# Minibinder interface on a Flammeovirga methyltransferase

A methionine sits at the heart of this site, on a helix rich in acidic residues, with a proline-bearing loop and a strand close by. The target is the methylated-DNA--protein-cysteine methyltransferase from Flammeovirga, and the binder is an 84-residue minibinder. Every structure and binding outcome here was computed, and none came from measurement.

Target sequence: MKTTTFRDYIETPLGLIVVEATSKGVSKIRFLNEDEEVLNDLPNPHTMDAIEWVDQYFNGESKLGFEFPLDLDGTPFQKTVWNELCKIKYGTVVSYLDISERIGNPKAIRAVGAANGQNPIALAIPCHRVIGSDGSLTGYAGGIGRKKWLLQHEGHTKYGHEQLSMF

Starting binder: MKELSKEYIEELKEKIEELKELLEENEEEYLRRIREIVDEAKERLGENENLVMSLEMYADYKNPKYQYRQIVFYLKVLLKRLER

Here is the predicted structure of the unmutated complex.
């Protein structure tokens, strides 16, 4: 069954972000690819709330979590990981091992990494705050440069500095 | 109508450029101008156009700083279409 998709956009220091939602909640927040066009879909209350939150995040006006509802599509395992990611406070980082331990499966580090990379809700589900145990940034769906920027924005110049000096 | 479209485009550009200053100096006049811009777009393009409906939704948004950014974003999308 097809669900109506609502869309809204916001310009940020890291480029254009698209927010998608259903009538139930926000289903995606992501950076647009270079060759993507702005689509002619309508916003809804959920996209509008999320866009305001994204603006506040980049302006340093909000360091707290989000309150808009989500409509996530994913496996139970993915949702378990994403829920644990939401507990990572602004200005802190954790390792992939930390997350695997928190979900009760310390052997699932690679699966946690995969789920982290498949996070549909950039920024609000803070997958950028998960790093390697050695401090390495490893990967980010929006690109390592954006991950470093976001960590620096939140006050974590030590980690990003060391990794990006090699890029 | 090509001539009418050109005049509307130039007037819209001027109104957009004025919005930032109005927001900073006279919020009441800024809100009146937003409503005027959106009402004119609705009249000229039709209330069922998605861009017009998006503008209408943001015209009623309570946060003027955020409203300004989104209104200007969608007005610029509209301008690009009118200039094709």

In the starting model, binder helix 3 ran along target N40, L42 and P43 to reach M48 and D8. The binder loop that followed faced target M48 and E52, and helix 4 spanned the target's acidic helix and the strand around Y9. Each mutant was made from the current lead, initially the starting binder, and compared with it. All edits refer to the binder.

## Helix 3 and the adjoining loop

Y58E replaced a helix 3 tyrosine that hydrogen-bonded to target D8 and lay against D8, P43 and M48. Its predicted effect was to reduce binding relative to the current lead. The mutant could not be placed reliably on the target. Losing the ring while bringing a negative charge near an aspartate was a plausible cause.

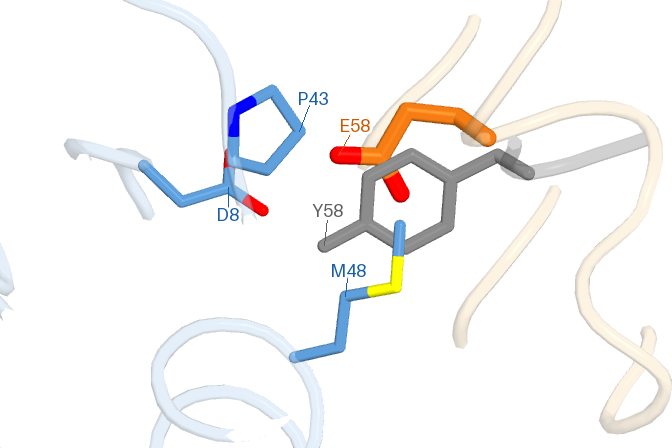
Y58E near target D8, P43 and M48, with the old side chain in gray, the new one in orange and target residues in blue. These views use one predicted model apiece and draw its polar contacts as dashes; the text goes by what most predictions agree on, which may be fewer bonds.

Y61Q changed a loop tyrosine that rested on target M48 and hydrogen-bonded to E52. Against the current lead, it likely tied on predicted binding and was not kept. Glutamine held the M48 contact but lost the bond to E52, while contacts shifted elsewhere, including a new bond from binder Y66 to the target E52 backbone. The aromatic ring appeared dispensable here.

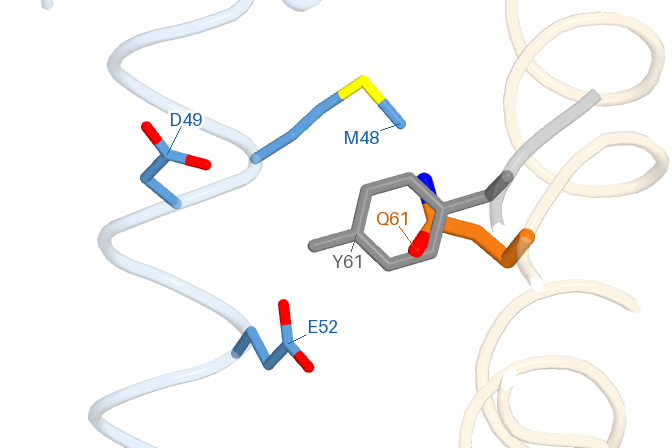
Y61Q beside target M48, D49 and E52.

S54M lengthened a small helix 3 residue that sat against target P43. For this mutant, computed binding deteriorated sharply relative to the current lead. No dependable bound arrangement emerged. Serine already reached the proline, so a long methionine may have had too little room between the helix and the target loop.

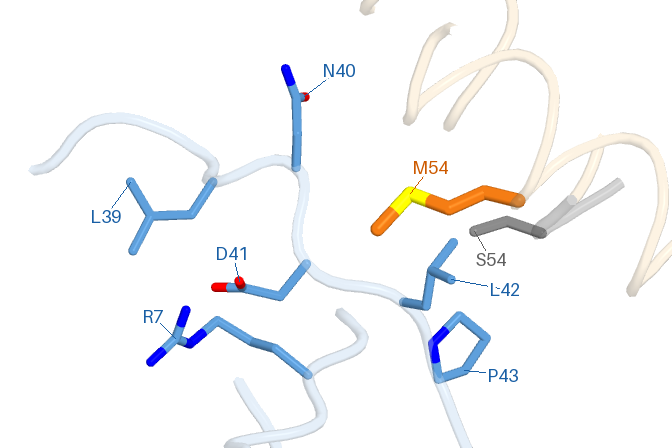
S54M with target R7 and the loop from L39 to P43.

L51F put a ring in place of a helix 3 leucine that only grazed target N40. With this edit, predicted binding came out about equal to that of the current lead, and leucine stayed. Phenylalanine reached target V38 and N40, and binder F73 picked up target E11. The added contact was perhaps too peripheral to matter.

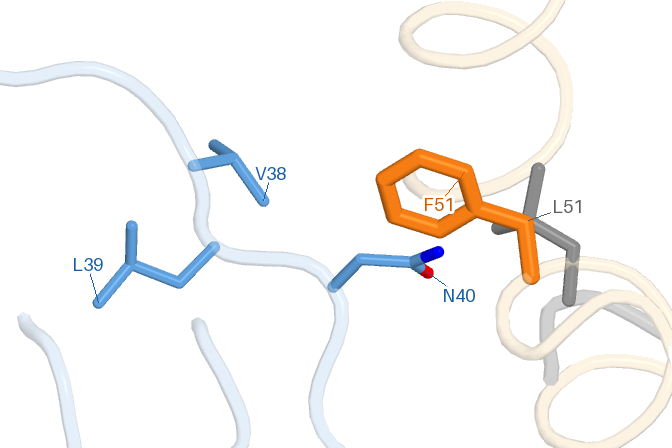
L51F next to target V38, L39 and N40.

Y61W/K65G changed both the loop tyrosine facing target M48 and E52 and a helix 4 lysine that formed a salt bridge with target E61. Carrying these edits, the binder was predicted to bind worse than the current lead. Its position on the target was uncertain. Glycine removed a charge and could have loosened the helix, while tryptophan could have crowded the loop, but the two effects were not separable.

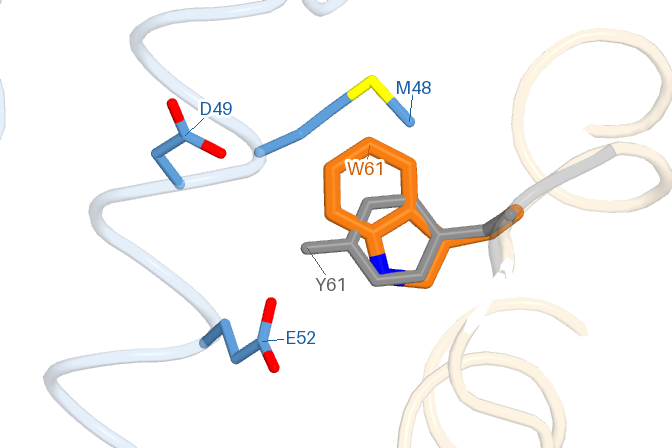
The Y61W edit with target M48, D49 and E52.

## Around the target's N40 loop

N50H/Y74W altered two hydrogen-bonding residues. Binder N50, in helix 3, bonded to the target N40 backbone and nestled against N40 and L42, while binder Y74, in helix 4, bonded to target D8. In models of the complex, the mutant bound less favorably than the current lead. It gave no trustworthy contacts. Either larger side chain might have spoiled a polar fit, and neither could be blamed alone.

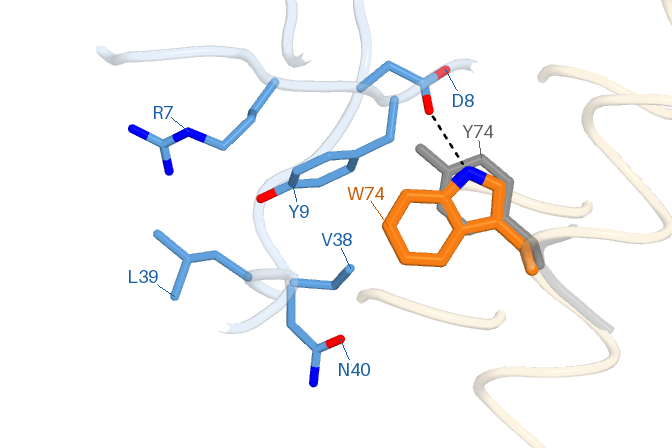
The Y74W edit among target R7 to Y9 and V38 to N40.

N50Q/L51Q placed glutamines at neighboring helix 3 positions, where asparagine had bonded to the target N40 backbone and leucine had brushed the same residue. What the pair did to predicted binding was reduce it relative to the current lead. The complex was too uncertain to interpret. Lengthening binder residue 50 may have disturbed its backbone bond, though this mutant did not isolate that edit.

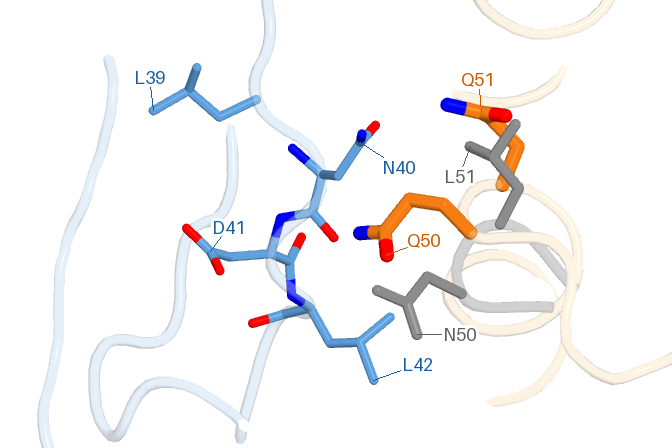
N50Q/L51Q alongside target L39, N40, D41 and L42.

S54T added a methyl group to the helix 3 serine touching target P43. Against the current lead, it likely won on predicted binding by a wide margin, and it was carried forward.

Threonine still touched P43. Binder Y66 and Y74 gained hydrogen bonds to the backbones of target E52 and Y9, respectively, and binder F73 traded target V38 for E11. Binder Y58 left target P43, and binder R69 left target I10. A small branched side chain probably filled the space by the proline without methionine's bulk, letting the binder settle differently.

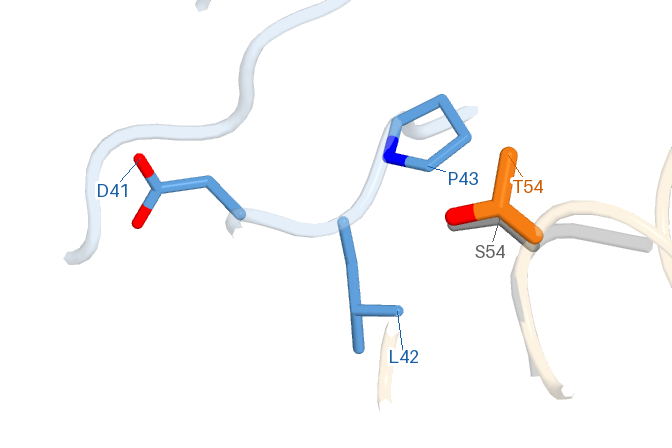
S54T facing target D41, L42 and P43.

N50Q, on its own, extended the asparagine that bonded to the target N40 backbone and touched N40 and L42. For this mutant, modelled binding fell far below that of the current lead. Glutamine still touched N40 but lost the backbone bond and L42, and a new bond from binder R81 to the target V38 backbone did not compensate. The shorter amide seemed to fit this loop better.

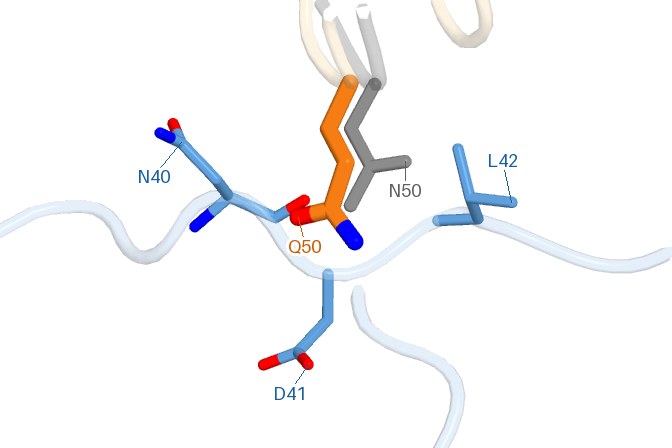
N50Q with target N40, D41 and L42.

## Across the target's helix and strand

Y61R introduced a positive charge where the loop tyrosine contacted target M48 and E52 and hydrogen-bonded to the latter. With it, computed binding came out about level with the current lead, which was retained. Arginine kept M48 and formed salt bridges with target D49 and E52. Losses elsewhere may have offset these, including the bonds from binder R69 to the target E11 backbone and from binder Q70 to target D8.

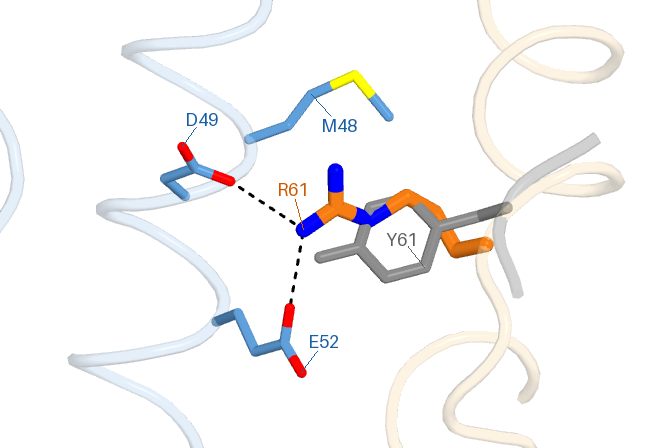
Y61R opposite target M48, D49 and E52.

Y74V shortened the helix 4 tyrosine that hydrogen-bonded to target D8 and the Y9 backbone. Carrying valine, the binder was expected to bind far worse than the current lead. It found no well-defined placement. Valine has neither tyrosine's reach nor its hydroxyl, so the link to the target strand was probably broken.

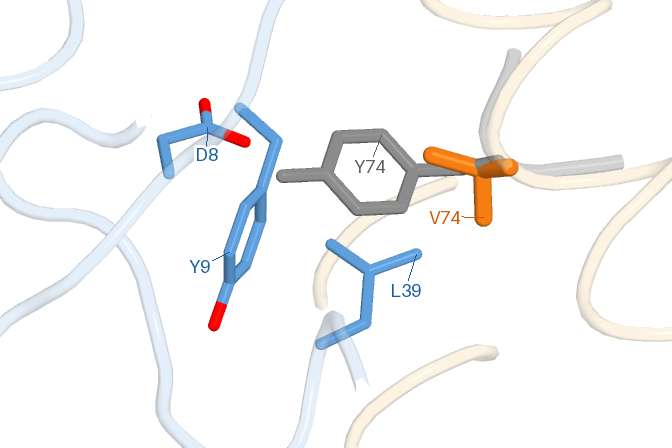
Y74V near target D8, Y9 and L39.

Y66F removed the hydroxyl from a helix 4 tyrosine that bonded to the backbones of target M48 and E52 and leaned on I51, E52 and D55. In the modelled complex, this mutant bound more favorably than the current lead and replaced it.

Phenylalanine kept the ring contacts without the hydrogen bonds. Binder R69 and Q70 also lost their bonds to target E11 and D8, so added contacts did not explain the gain. Backbone groups in a helix are usually already paired, and burying a hydroxyl against them may have cost more than it returned.

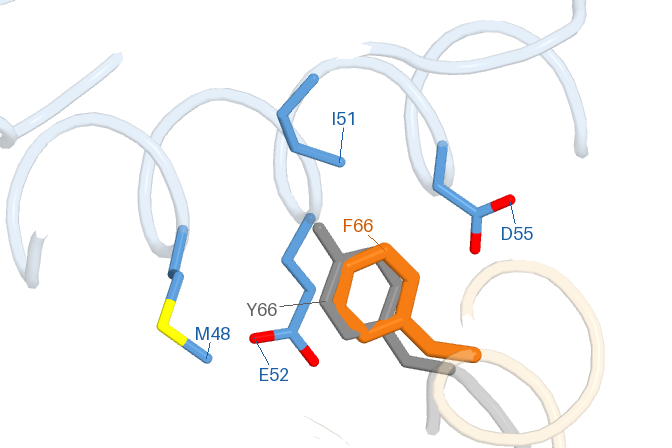
Y66F against target M48, I51, E52 and D55.

## The surface around target P43

N50Q/T54I changed the asparagine bonded to the target N40 backbone together with the threonine resting on target P43. The predicted effect was to reduce binding relative to the current lead. Glutamine lost the backbone bond and target L42, while isoleucine still met P43. Since N50Q had been harmful alone, it could have accounted for the decline, leaving the effect of isoleucine unresolved.

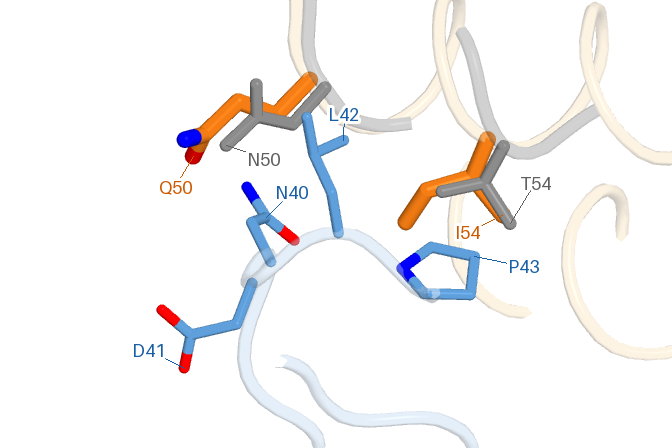
N50Q/T54I along target N40, D41, L42 and P43.

M57I swapped out the helix 3 methionine lying across target P43 and M48. Against the current lead, it likely lost heavily on predicted binding. Isoleucine touched the same residues, so its own contacts did not explain the drop. Elsewhere, binder Q70 left target I51 and regained its bond to D8, and the binder L51 backbone bonded to target N40. A stiff, branched side chain may have followed this surface less well than flexible methionine.

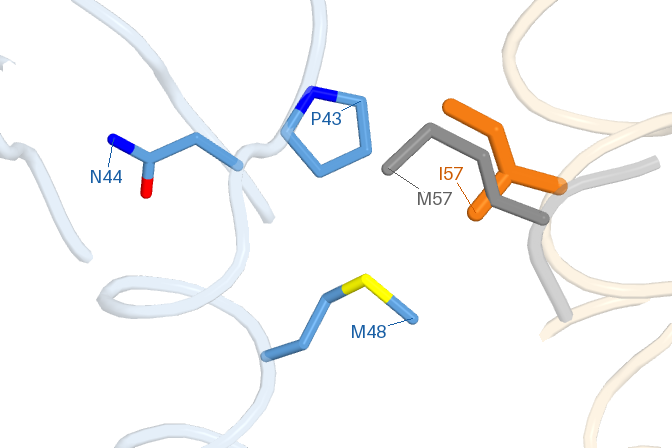
M57I beside target P43, N44 and M48.

## The binder loop and the acidic patch

Y61R/I71M combined an edit of the loop tyrosine on target M48 and E52 with one at a helix 4 isoleucine that had no consistent target contact. For this pair, predicted binding improved over the current lead, and both edits were carried forward.

Arginine touched M48 and formed salt bridges with target D49 and E52, and binder R69 gained a salt bridge with target E61. Binder M71 made no lasting contact with the target. It might have adjusted helix 4 indirectly, but Y61R alone had been tried only before Y66F was adopted, so the credit could not be assigned to either edit.

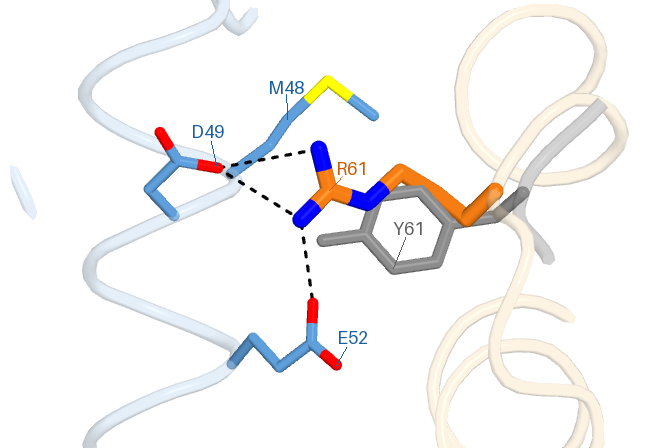
The Y61R edit with target M48, D49 and E52.

R61K exchanged one positive residue for another where arginine touched target M48 and paired with D49 and E52. With lysine, computed binding came out far weaker than for the current lead. The local contacts all survived and so did not explain the loss, although binder R69 lost its salt bridge with target E61. Arginine's broad, flat end group may have supported an arrangement that lysine could not, and charge alone seemed insufficient.

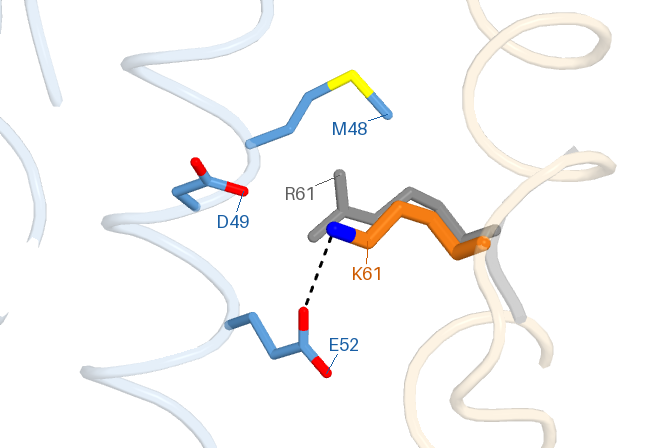
R61K facing target M48, D49 and E52.

N50Q was made in this newer background, where asparagine still bonded to the target N40 backbone and touched N40 and L42. Carrying it, the binder was predicted to bind far worse than the current lead. This time glutamine touched both residues and hydrogen-bonded to N40, but no longer to its backbone. That suggested the geometry of the backbone bond mattered more than simply having a hydrogen bond.

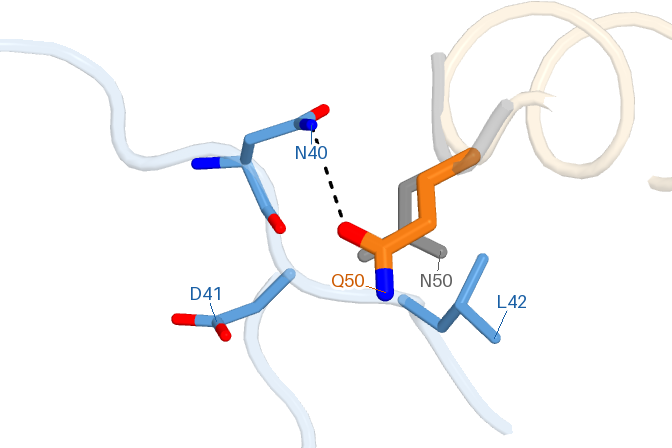
N50Q next to target N40, D41 and L42.

N63I put a hydrophobic side chain in place of a loop asparagine that hydrogen-bonded to target E52. In models of the complex, the mutant bound less favorably than the current lead. Isoleucine only skimmed E52, and the salt bridge between binder R69 and target E61 disappeared. The glutamate probably favored a polar partner at this position.

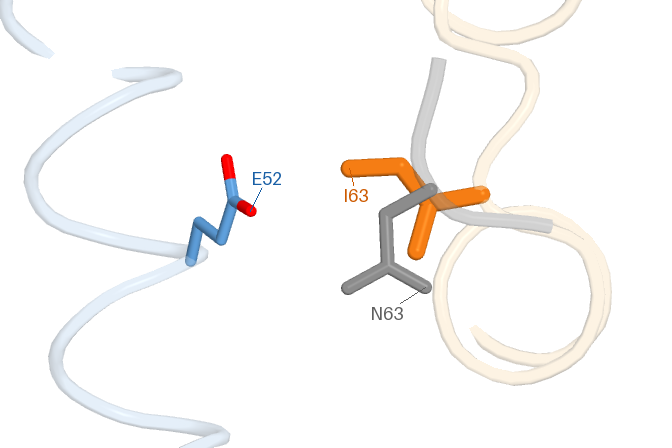
N63I beside target E52.

## The whole interface

The best design was S54T/Y61R/Y66F/I71M. It was predicted to bind far better than the starting binder, and its interface was modelled with confidence.

Final binder: MKELSKEYIEELKEKIEELKELLEENEEEYLRRIREIVDEAKERLGENENLVMTLEMYADRKNPKFQYRQMVFYLKVLLKRLER

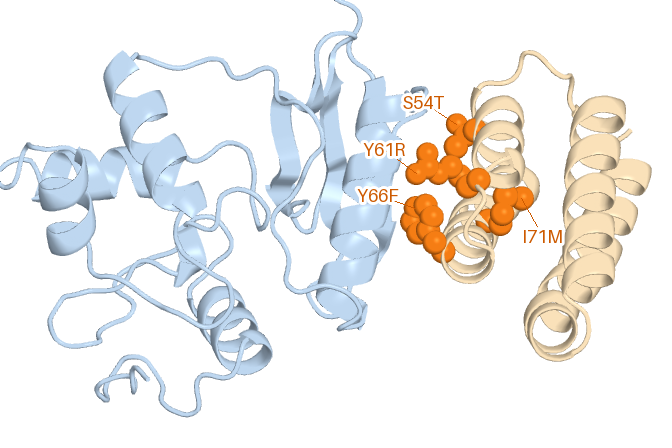
The final complex, with the target in pale blue, the binder in pale orange and side chains that differ from the start as orange spheres.

Along the target loop, the predictions favored a close fit from binder helix 3: asparagine at 50 for the target N40 backbone, a compact threonine at 54 against target P43, and a flexible methionine at 57 across target P43 and M48. At the target strand, they favored keeping binder tyrosines 58 and 74, both hydrogen-bonded to target D8.

On the acidic helix, the models preferred a ring without a hydroxyl at binder position 66 and a polar asparagine at 63. Binder position 61 tolerated tyrosine, glutamine or arginine, and arginine was part of an improvement only alongside binder M71 and F66. The salt bridge from binder R69 to target E61 accompanied that gain, without being shown to cause it.

The predictions argued against glutamine at binder position 50, methionine at 54, isoleucine at 57 or 63, glutamate at 58, lysine in place of arginine at 61, and valine at 74. Even conservative swaps could be costly, and side-chain shape appeared to matter more for predicted binding than adding contacts.